The target was a fibronectin-binding protein from Rhodobacterales, possibly a single domain of it, with this sequence: MTHPFPTRREVLGSLLAAAVFAGAAAAQSISGSYRAEGRNPDGSTYSGTVQINDNGGVVEMNWQVGAQAYAGTGTRNGDVVWVDWGDTYPVVYVRMPSGELHGTWSNGRALERLIP

The starting binder was an antibody Fv, made of heavy and light variable domains: VH: QVQLQESGPGLVKPSETLSLTCTVSGYSSIVQVFENWIRQPFGKGLEWMGYILGSTFTKFNPSLKNRVTISRDTSKNQFSLKLSSVTAADTAVYYCAREDRKEKKYYWGQGTTVTVSS VL: DIQMTQSPSSLSASVGDRVTITCRASQDVNGYLNWYQQKPGKAPKLLIYYADSLQSGVPSRFSGSGSGTDYTFTISSLQPEDIATYFCQQSYGTPYTFGGGTKLEIK

Here is the predicted structure of the unmutated complex.
């Protein structure tokens, strides 16, 4: 009486299912204009605007916060957005069902919400 | 090493559009990089005209009354200035300048003289 | 617009002298204040950025200080090659604005 062990193809099948799920989420663009509402690492709040250009998951972002402007580039994989804006730590957002982007920067010490 | 070079016509007729291109040589990133146009009439002070930040985000000096546009072609490592409806008051040396705020690197082109005359 | 008032407009000093130039901004520029040197027929050269940081390759006799609205540029021991016009510039808010310049001459 022999019990078959999982084959390499069964493992690949599981990885393919995960990839299909992630791929479906990655299809949606986040291009547009957003209001930004955030909290600095010291707890103080800020507001501003953000422009996002999403070309097939290659993302460019431009912030205006008070007198200061910032630019960054990054990627979107499904609902997760990772952006290099010149700091040691990236800003990372998750896209909500509402279309808002909720994120963190400064190694998790700061928050930012982007409202279409 | 990053270097900037202005190019474009040195003579422009009144009421026409002045058009200049700045070519950036060497490695170039657009993360936290402000690329500026500044001008200086002969014997006078410097006037900031505007910048582009990233691919498309721009700010312009309101004193130029919406006559300025700035654009970037990242595939050519170039950024450009257009100044519409020029008059003799627009005769100046025009500089492009690159400010990389993350790396703390500041570059200016050599300047190009543009004369507005019939 | 943020106005930059630079003084003096011209200055004559001897080699070895300490030279001081000031800029006052019409509102707080939070240290976003640069100092440039410009020689005739040449592009401006950045010497000091963010009020007090020396640009790479710039001699240590050049320095900057200040905060808020009041900023100072200093040459600790004037050299013959320092003949130039000096400008301050704020990069806190658009439009970026320059001081009127200080023409420095050697006696």

Residues are numbered sequentially along each chain, not by an antibody convention. Every structure and binding outcome described here was computed, and none was measured.

The site lay mainly on β-strands of the target, together with nearby loop residues. At its centre was the run of Ala67, Gln68, Ala69, Tyr70 and Ala71. In the starting model, heavy Leu53 lay across target Ala69, Tyr70 and Ala71, and heavy Phe34 also rested on Ala69. Heavy Gln32 leaned on Tyr70 and hydrogen-bonded to the backbone of Ala71. In one part of the surrounding surface, heavy Ser55 and Phe57 met target Glu60 and Asn62, respectively. In another, heavy Val31 covered target Asp84 and Trp85, and heavy Lys102 touched Gly86. Light Tyr32 and Tyr92 held target Ala67 and Gln68 between them. Each round made one edit to the parent, meaning the best design so far, and compared the result with it.

The first round put proline in place of heavy Ser55, in CDR-H2, and the predicted change in binding was a decrease. The serine had formed a hydrogen bond with target Glu60, whereas the proline only lay against Glu60 and Thr73. Proline has neither a hydroxyl nor a backbone NH to offer a carboxylate, and its nonpolar contact apparently did not repay the lost bond. The starting design remained the parent.

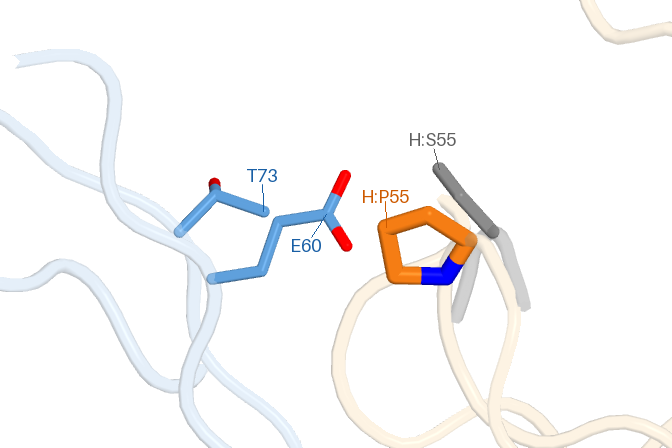
Proline in place of heavy Ser55 near target Glu60 and Thr73, with the old binder laid onto the new pose; in the close-ups, the old side chain is gray, the new one orange and target residues blue. Each close-up shows one of several predicted models, with close polar atoms joined by dashes; the text counts only contacts that most of the models share.

With phenylalanine in place of light Tyr32, in CDR-L1, binding was expected to be neither stronger nor weaker. Both rings rested against target Gln68. Since the two residues differ only by a hydroxyl, the ring itself seemed to supply the useful contact. The edit was not carried forward.

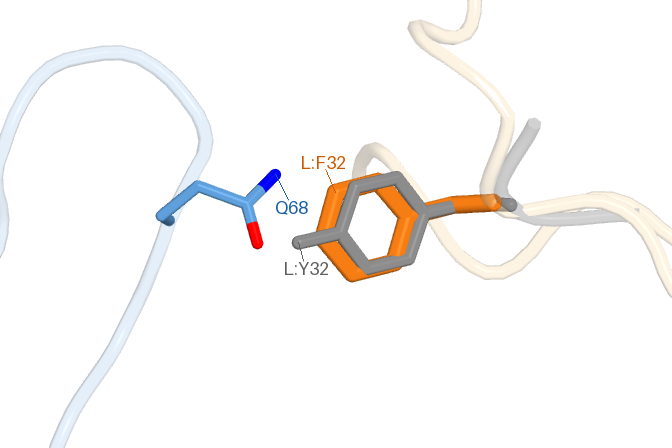
Phenylalanine in place of light Tyr32, with target Gln68.

After tyrosine was put in place of heavy Leu53, in CDR-H2, predicted binding was greatly reduced. The leucine had covered target Ala69, Tyr70 and Ala71, but the variant could not be placed reliably on the target. Alanines present small nonpolar patches close to the backbone, and a long, rigid ring may have been unable to settle where the branched leucine had. Leucine stayed.

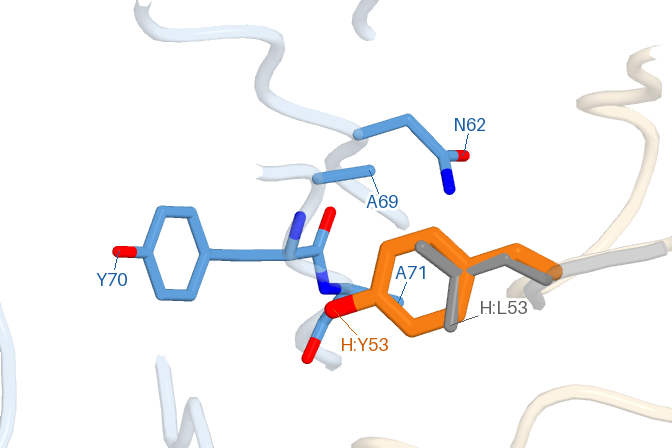
Tyrosine in place of heavy Leu53, with the variant laid onto the parent's pose near target Asn62, Ala69, Tyr70 and Ala71.

For asparagine in place of heavy Val31, in CDR-H1, the computed change was a large decrease in binding. Valine had sat against target Asp84 and Trp85, and without it no dependable model of the complex emerged. Asparagine is not much larger, but its amide needs hydrogen-bonding partners and is costly to bury. The contact with the tryptophan probably called for a nonpolar group, and the parent kept its valine.

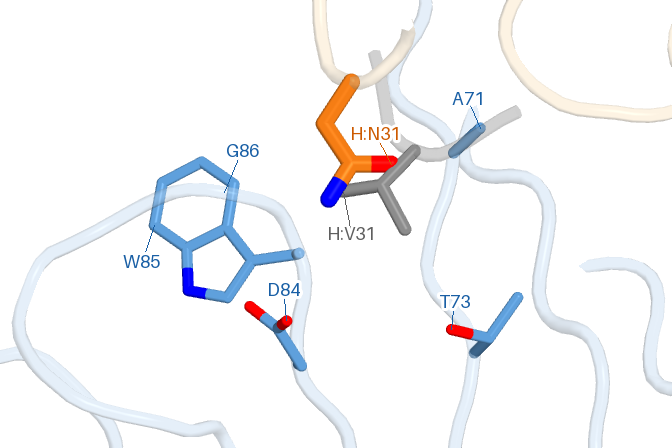
Asparagine in place of heavy Val31, with target Ala71, Thr73, Asp84, Trp85 and Gly86.

The expected effect of threonine in place of heavy Lys59, in CDR-H2, was to leave binding about as it was. The lysine had only grazed target Gln64, and the shorter threonine made no lasting contact. Elsewhere, the backbone of heavy Ser55 gained a hydrogen bond to target Glu60. These small differences gave no net advantage, and the edit was set aside.

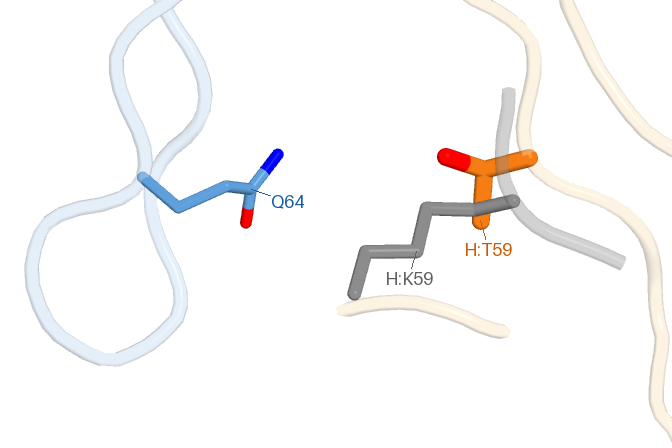
Threonine in place of heavy Lys59, with target Gln64.

Binding after the introduction of phenylalanine in place of heavy Ile30, in CDR-H1, was predicted to be essentially unchanged. The isoleucine had brushed target Glu60 and Thr73, while the phenylalanine did not consistently reach the target. There had been little direct contact to lose, and the larger ring added none. The parent was retained.

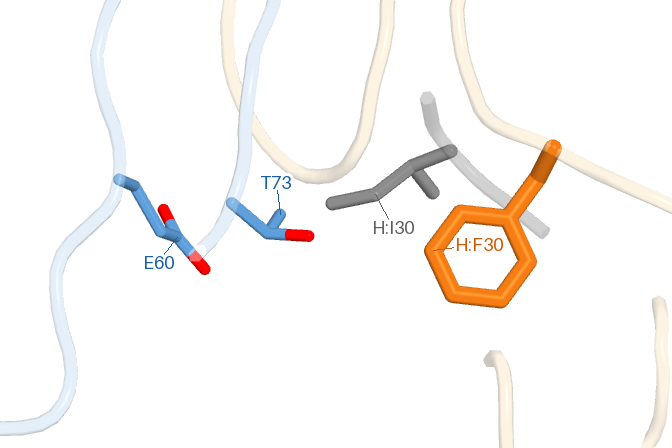
Phenylalanine in place of heavy Ile30, with target Glu60 and Thr73.

With glycine in place of heavy Ser55, the modelled change in binding was a decrease. The hydrogen bond to target Glu60 disappeared, the glycine found no stable contact, and the binder shifted on the target. Proline stiffens a loop and glycine loosens it, yet both had fared worse than serine. Their shared lack of a hydroxyl was the simplest explanation, and serine was kept.

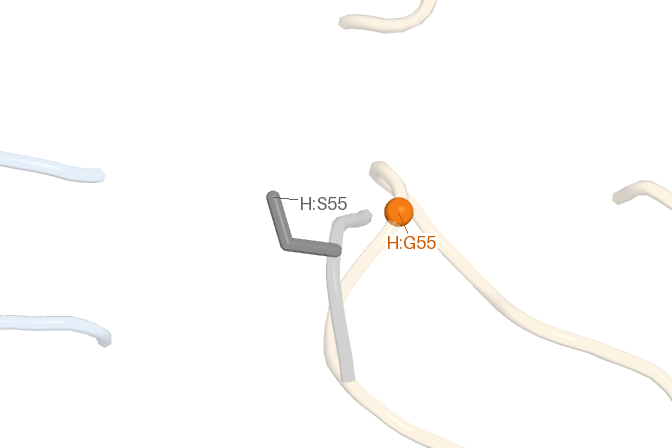
Glycine in place of heavy Ser55, with the old binder laid onto the new pose and no target residue near enough to draw.

Tryptophan in place of heavy Phe34, in CDR-H1, was expected to make binding much weaker. Phenylalanine had rested on target Ala69, but the variant's position on the target was uncertain. The edit preserved aromatic character while adding a second ring, which suggested that room over the alanine was limited. It was discarded.

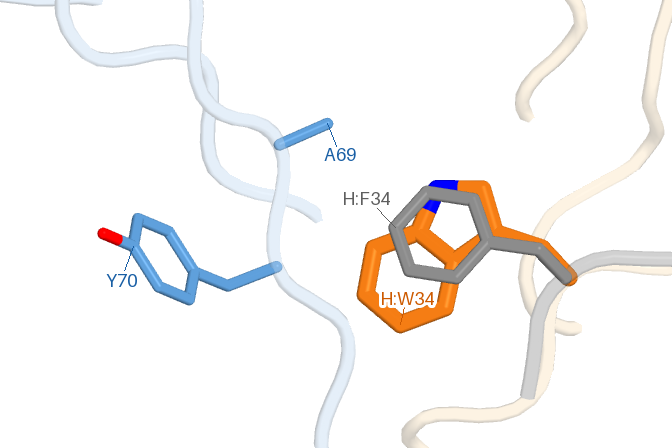
Tryptophan in place of heavy Phe34, with the variant laid onto the parent's pose near target Ala69 and Tyr70.

Once phenylalanine stood in place of heavy Tyr51, in CDR-H2, computed binding was sharply reduced. The tyrosine had made only marginal contact with target Ala69, yet removing its hydroxyl left no trustworthy bound arrangement. The contacts did not explain so large an effect, though the hydroxyl may have supported the antibody's own loops. The same chemical change had been tolerated at light Tyr32, showing how much a conservative edit depends on its surroundings. Tyrosine remained.

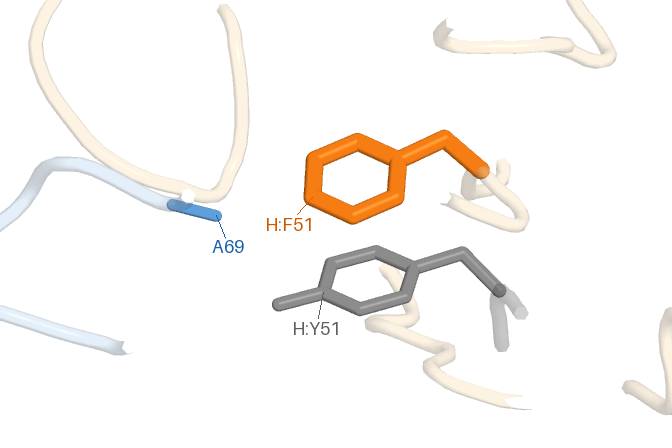
Phenylalanine in place of heavy Tyr51, with target Ala69.

For aspartate in place of heavy Leu53, the prediction was a large decrease in binding. No reliable complex replaced the one in which leucine had covered target Ala69, Tyr70 and Ala71. A carboxylate is poorly suited to burial against methyl groups and an aromatic ring. Taken with the tyrosine result, this suggested that both shape and nonpolar character mattered here. The starting design was still the parent.

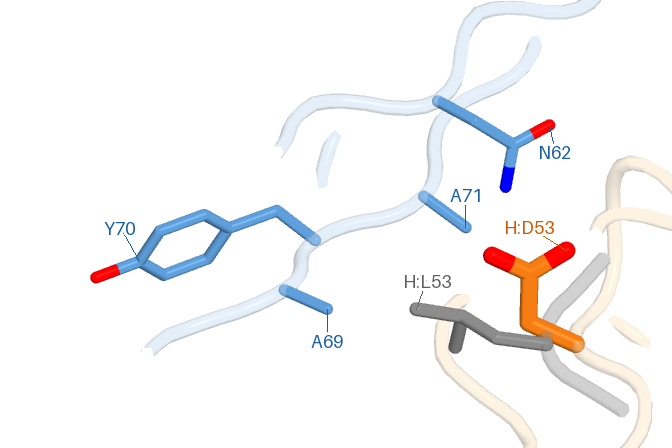
Aspartate in place of heavy Leu53, with the variant laid onto the parent's pose near target Asn62, Ala69, Tyr70 and Ala71.

The predicted effect of arginine in place of heavy Lys102, in CDR-H3, was stronger binding. Lysine had simply lain against target Gly86, whereas arginine formed a salt bridge with target Asp84. Both residues are positive, so the gain probably came from geometry: the guanidinium group reaches slightly farther and spreads its hydrogen-bond donors in a plane that suits a carboxylate. This variant became the parent.

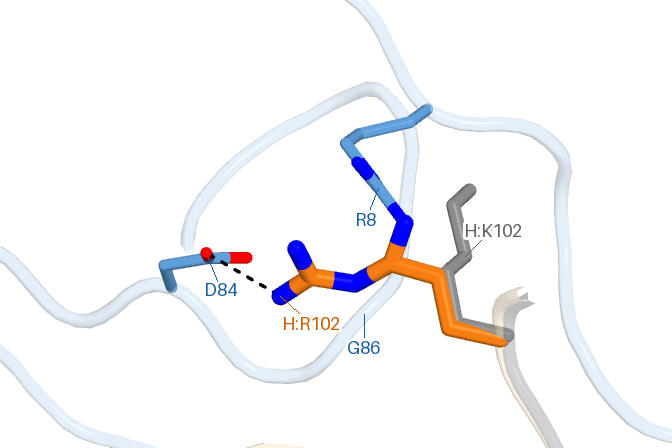
Arginine in place of heavy Lys102, with the old binder laid onto the new pose near target Arg8, Asp84 and Gly86.

On this new parent, histidine in place of heavy Ile30 reduced predicted binding. The isoleucine had lightly touched target Glu60 and Ala71, and the histidine held no contact. Loss of contact was an insufficient explanation, because phenylalanine had also lost touch without a penalty. The more polar ring may have fitted less well within the antibody. The edit was dropped.

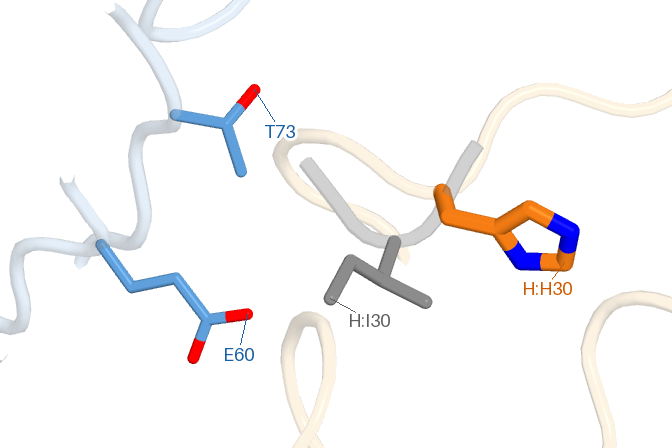
Histidine in place of heavy Ile30, with target Glu60 and Thr73.

With glycine in place of heavy Glu103, in CDR-H3, the computed change was a steep decrease in binding. Neither residue made a persistent contact with the target, but the binder moved. The effect was presumably indirect, perhaps because a flexible glycine unsettled the loop that carried heavy Arg102. The parent was unchanged.

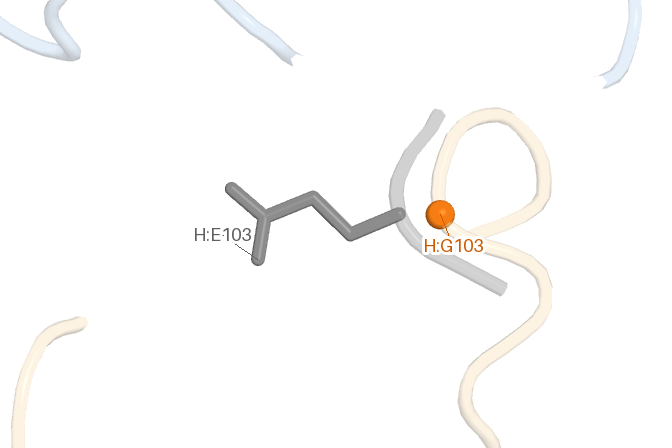
Glycine in place of heavy Glu103, with the old binder laid onto the new pose and no target residue within drawing range.

Phenylalanine in place of heavy Leu53 was expected to weaken binding greatly. In the parent, leucine covered target Ala69, Tyr70 and Ala71, and its backbone hydrogen-bonded to target Asn62. The variant yielded no convincing placement. Because phenylalanine is nonpolar, the earlier result with tyrosine was unlikely to have been due to its hydroxyl alone. The position seemed to accept neither a ring nor a negative charge, and leucine was again retained.

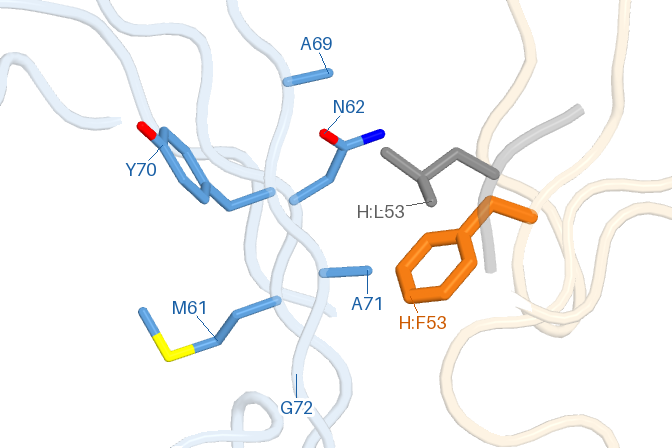
Phenylalanine in place of heavy Leu53, with target Met61, Asn62 and Ala69 through Gly72.

After proline was put in place of heavy Arg101, in CDR-H3, modelled binding was severely reduced. The arginine had been only just in contact with target Gln68, yet the variant could not be positioned with any certainty. So faint a contact hardly accounted for the result. Proline restricts the backbone and may have distorted the loop immediately before heavy Arg102. The edit was not adopted.

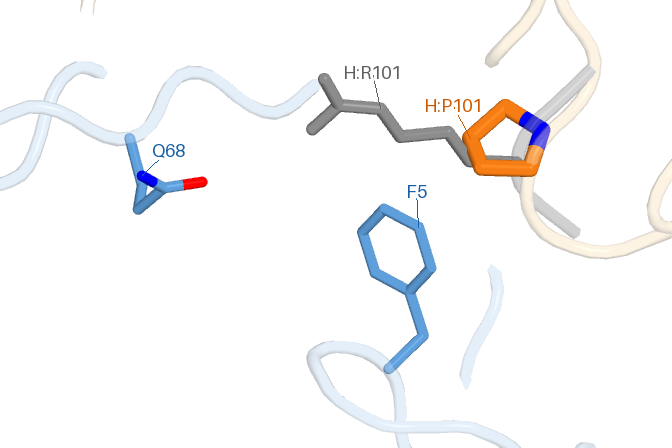
Proline in place of heavy Arg101, with the variant laid onto the parent's pose near target Phe5 and Gln68.

For leucine in place of heavy Gly54, in CDR-H2, the predicted change in binding was an increase. Glycine had scarcely reached target Ala71, while leucine pressed against both Ala71 and Glu60. The binder shifted, the backbone of heavy Ser55 gained a hydrogen bond to Glu60, and heavy Leu53 gave up its contacts with Ala69 and Tyr70. The new side chain appeared to fill unused space, and this, with the added bond, evidently outweighed the losses. The variant, carrying heavy Leu54 and Arg102, became the parent.

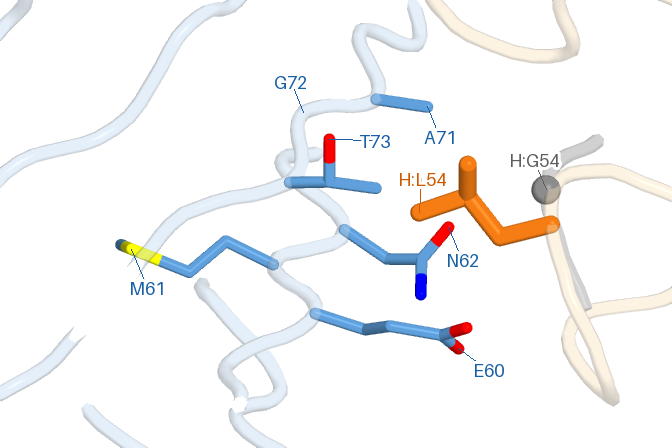
Leucine in place of heavy Gly54, with target Glu60 through Asn62 and Ala71 through Thr73.

The expected effect of leucine in place of heavy Ile30 was much stronger binding. Neither side chain held a contact with the target in this setting, but heavy Gln32 gained a backbone-to-backbone hydrogen bond with target Ala71. Leucine branches one carbon farther from the backbone than isoleucine, and may have let CDR-H1 settle closer to the target strand. An influence on loop shape would also fit the differing results with phenylalanine and histidine, although those were tried on earlier parents. The edit was kept.

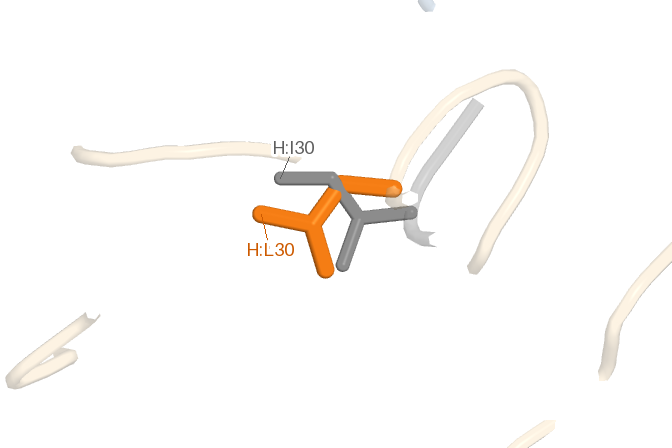
Leucine in place of heavy Ile30, with no target residue close enough to be shown.

The best design overall therefore carried heavy Leu30, Leu54 and Arg102, with the light chain unaltered: VH: QVQLQESGPGLVKPSETLSLTCTVSGYSSLVQVFENWIRQPFGKGLEWMGYILLSTFTKFNPSLKNRVTISRDTSKNQFSLKLSSVTAADTAVYYCAREDRREKKYYWGQGTTVTVSS VL: DIQMTQSPSSLSASVGDRVTITCRASQDVNGYLNWYQQKPGKAPKLLIYYADSLQSGVPSRFSGSGSGTDYTFTISSLQPEDIATYFCQQSYGTPYTFGGGTKLEIK

Its interface was modelled with confidence, and its predicted binding was far better than that of the starting design.

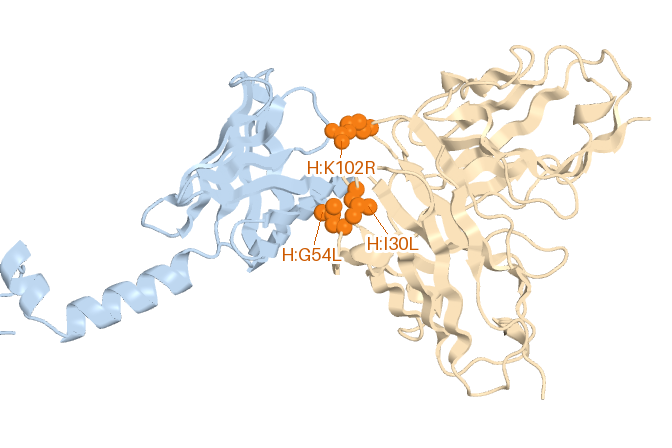
The whole final complex, with the target pale blue, the binder pale orange and the side chains that differ from the start as orange spheres.

For this target, the predictions favored closely fitted nonpolar side chains over the strands. Heavy Leu53 and Leu54 covered target Ala71, heavy Phe34 covered Ala69, and heavy Val31 met Thr73, Asp84 and Trp85. Around these, the models favored well-placed polar partners: heavy Ser55 for target Glu60, heavy Arg102 for Asp84, and heavy Gln32 for the backbone of Ala71, apparently helped by leucine at heavy position 30. Either ring tried at light position 32 served against target Gln68. Heavy Phe57 spread over target Gln51, Asn53 and Glu60 through Asn62, heavy Thr56 bonded to Asn53, and light Tyr92 held Ala67 and Gln68, but none of these was tested by an edit. Heavy Lys59 bonded to target Gln64 in the final model, though it had earlier seemed dispensable.

The predictions argued against an aromatic ring or aspartate at heavy position 53, a larger ring at 34, polar replacements at 30 and 31, and loss of the hydroxyl at 51 or 55. They also disfavored proline at heavy position 101 and glycine at 103, where residues that made little or no contact with the target seemed to hold the binding loop in shape.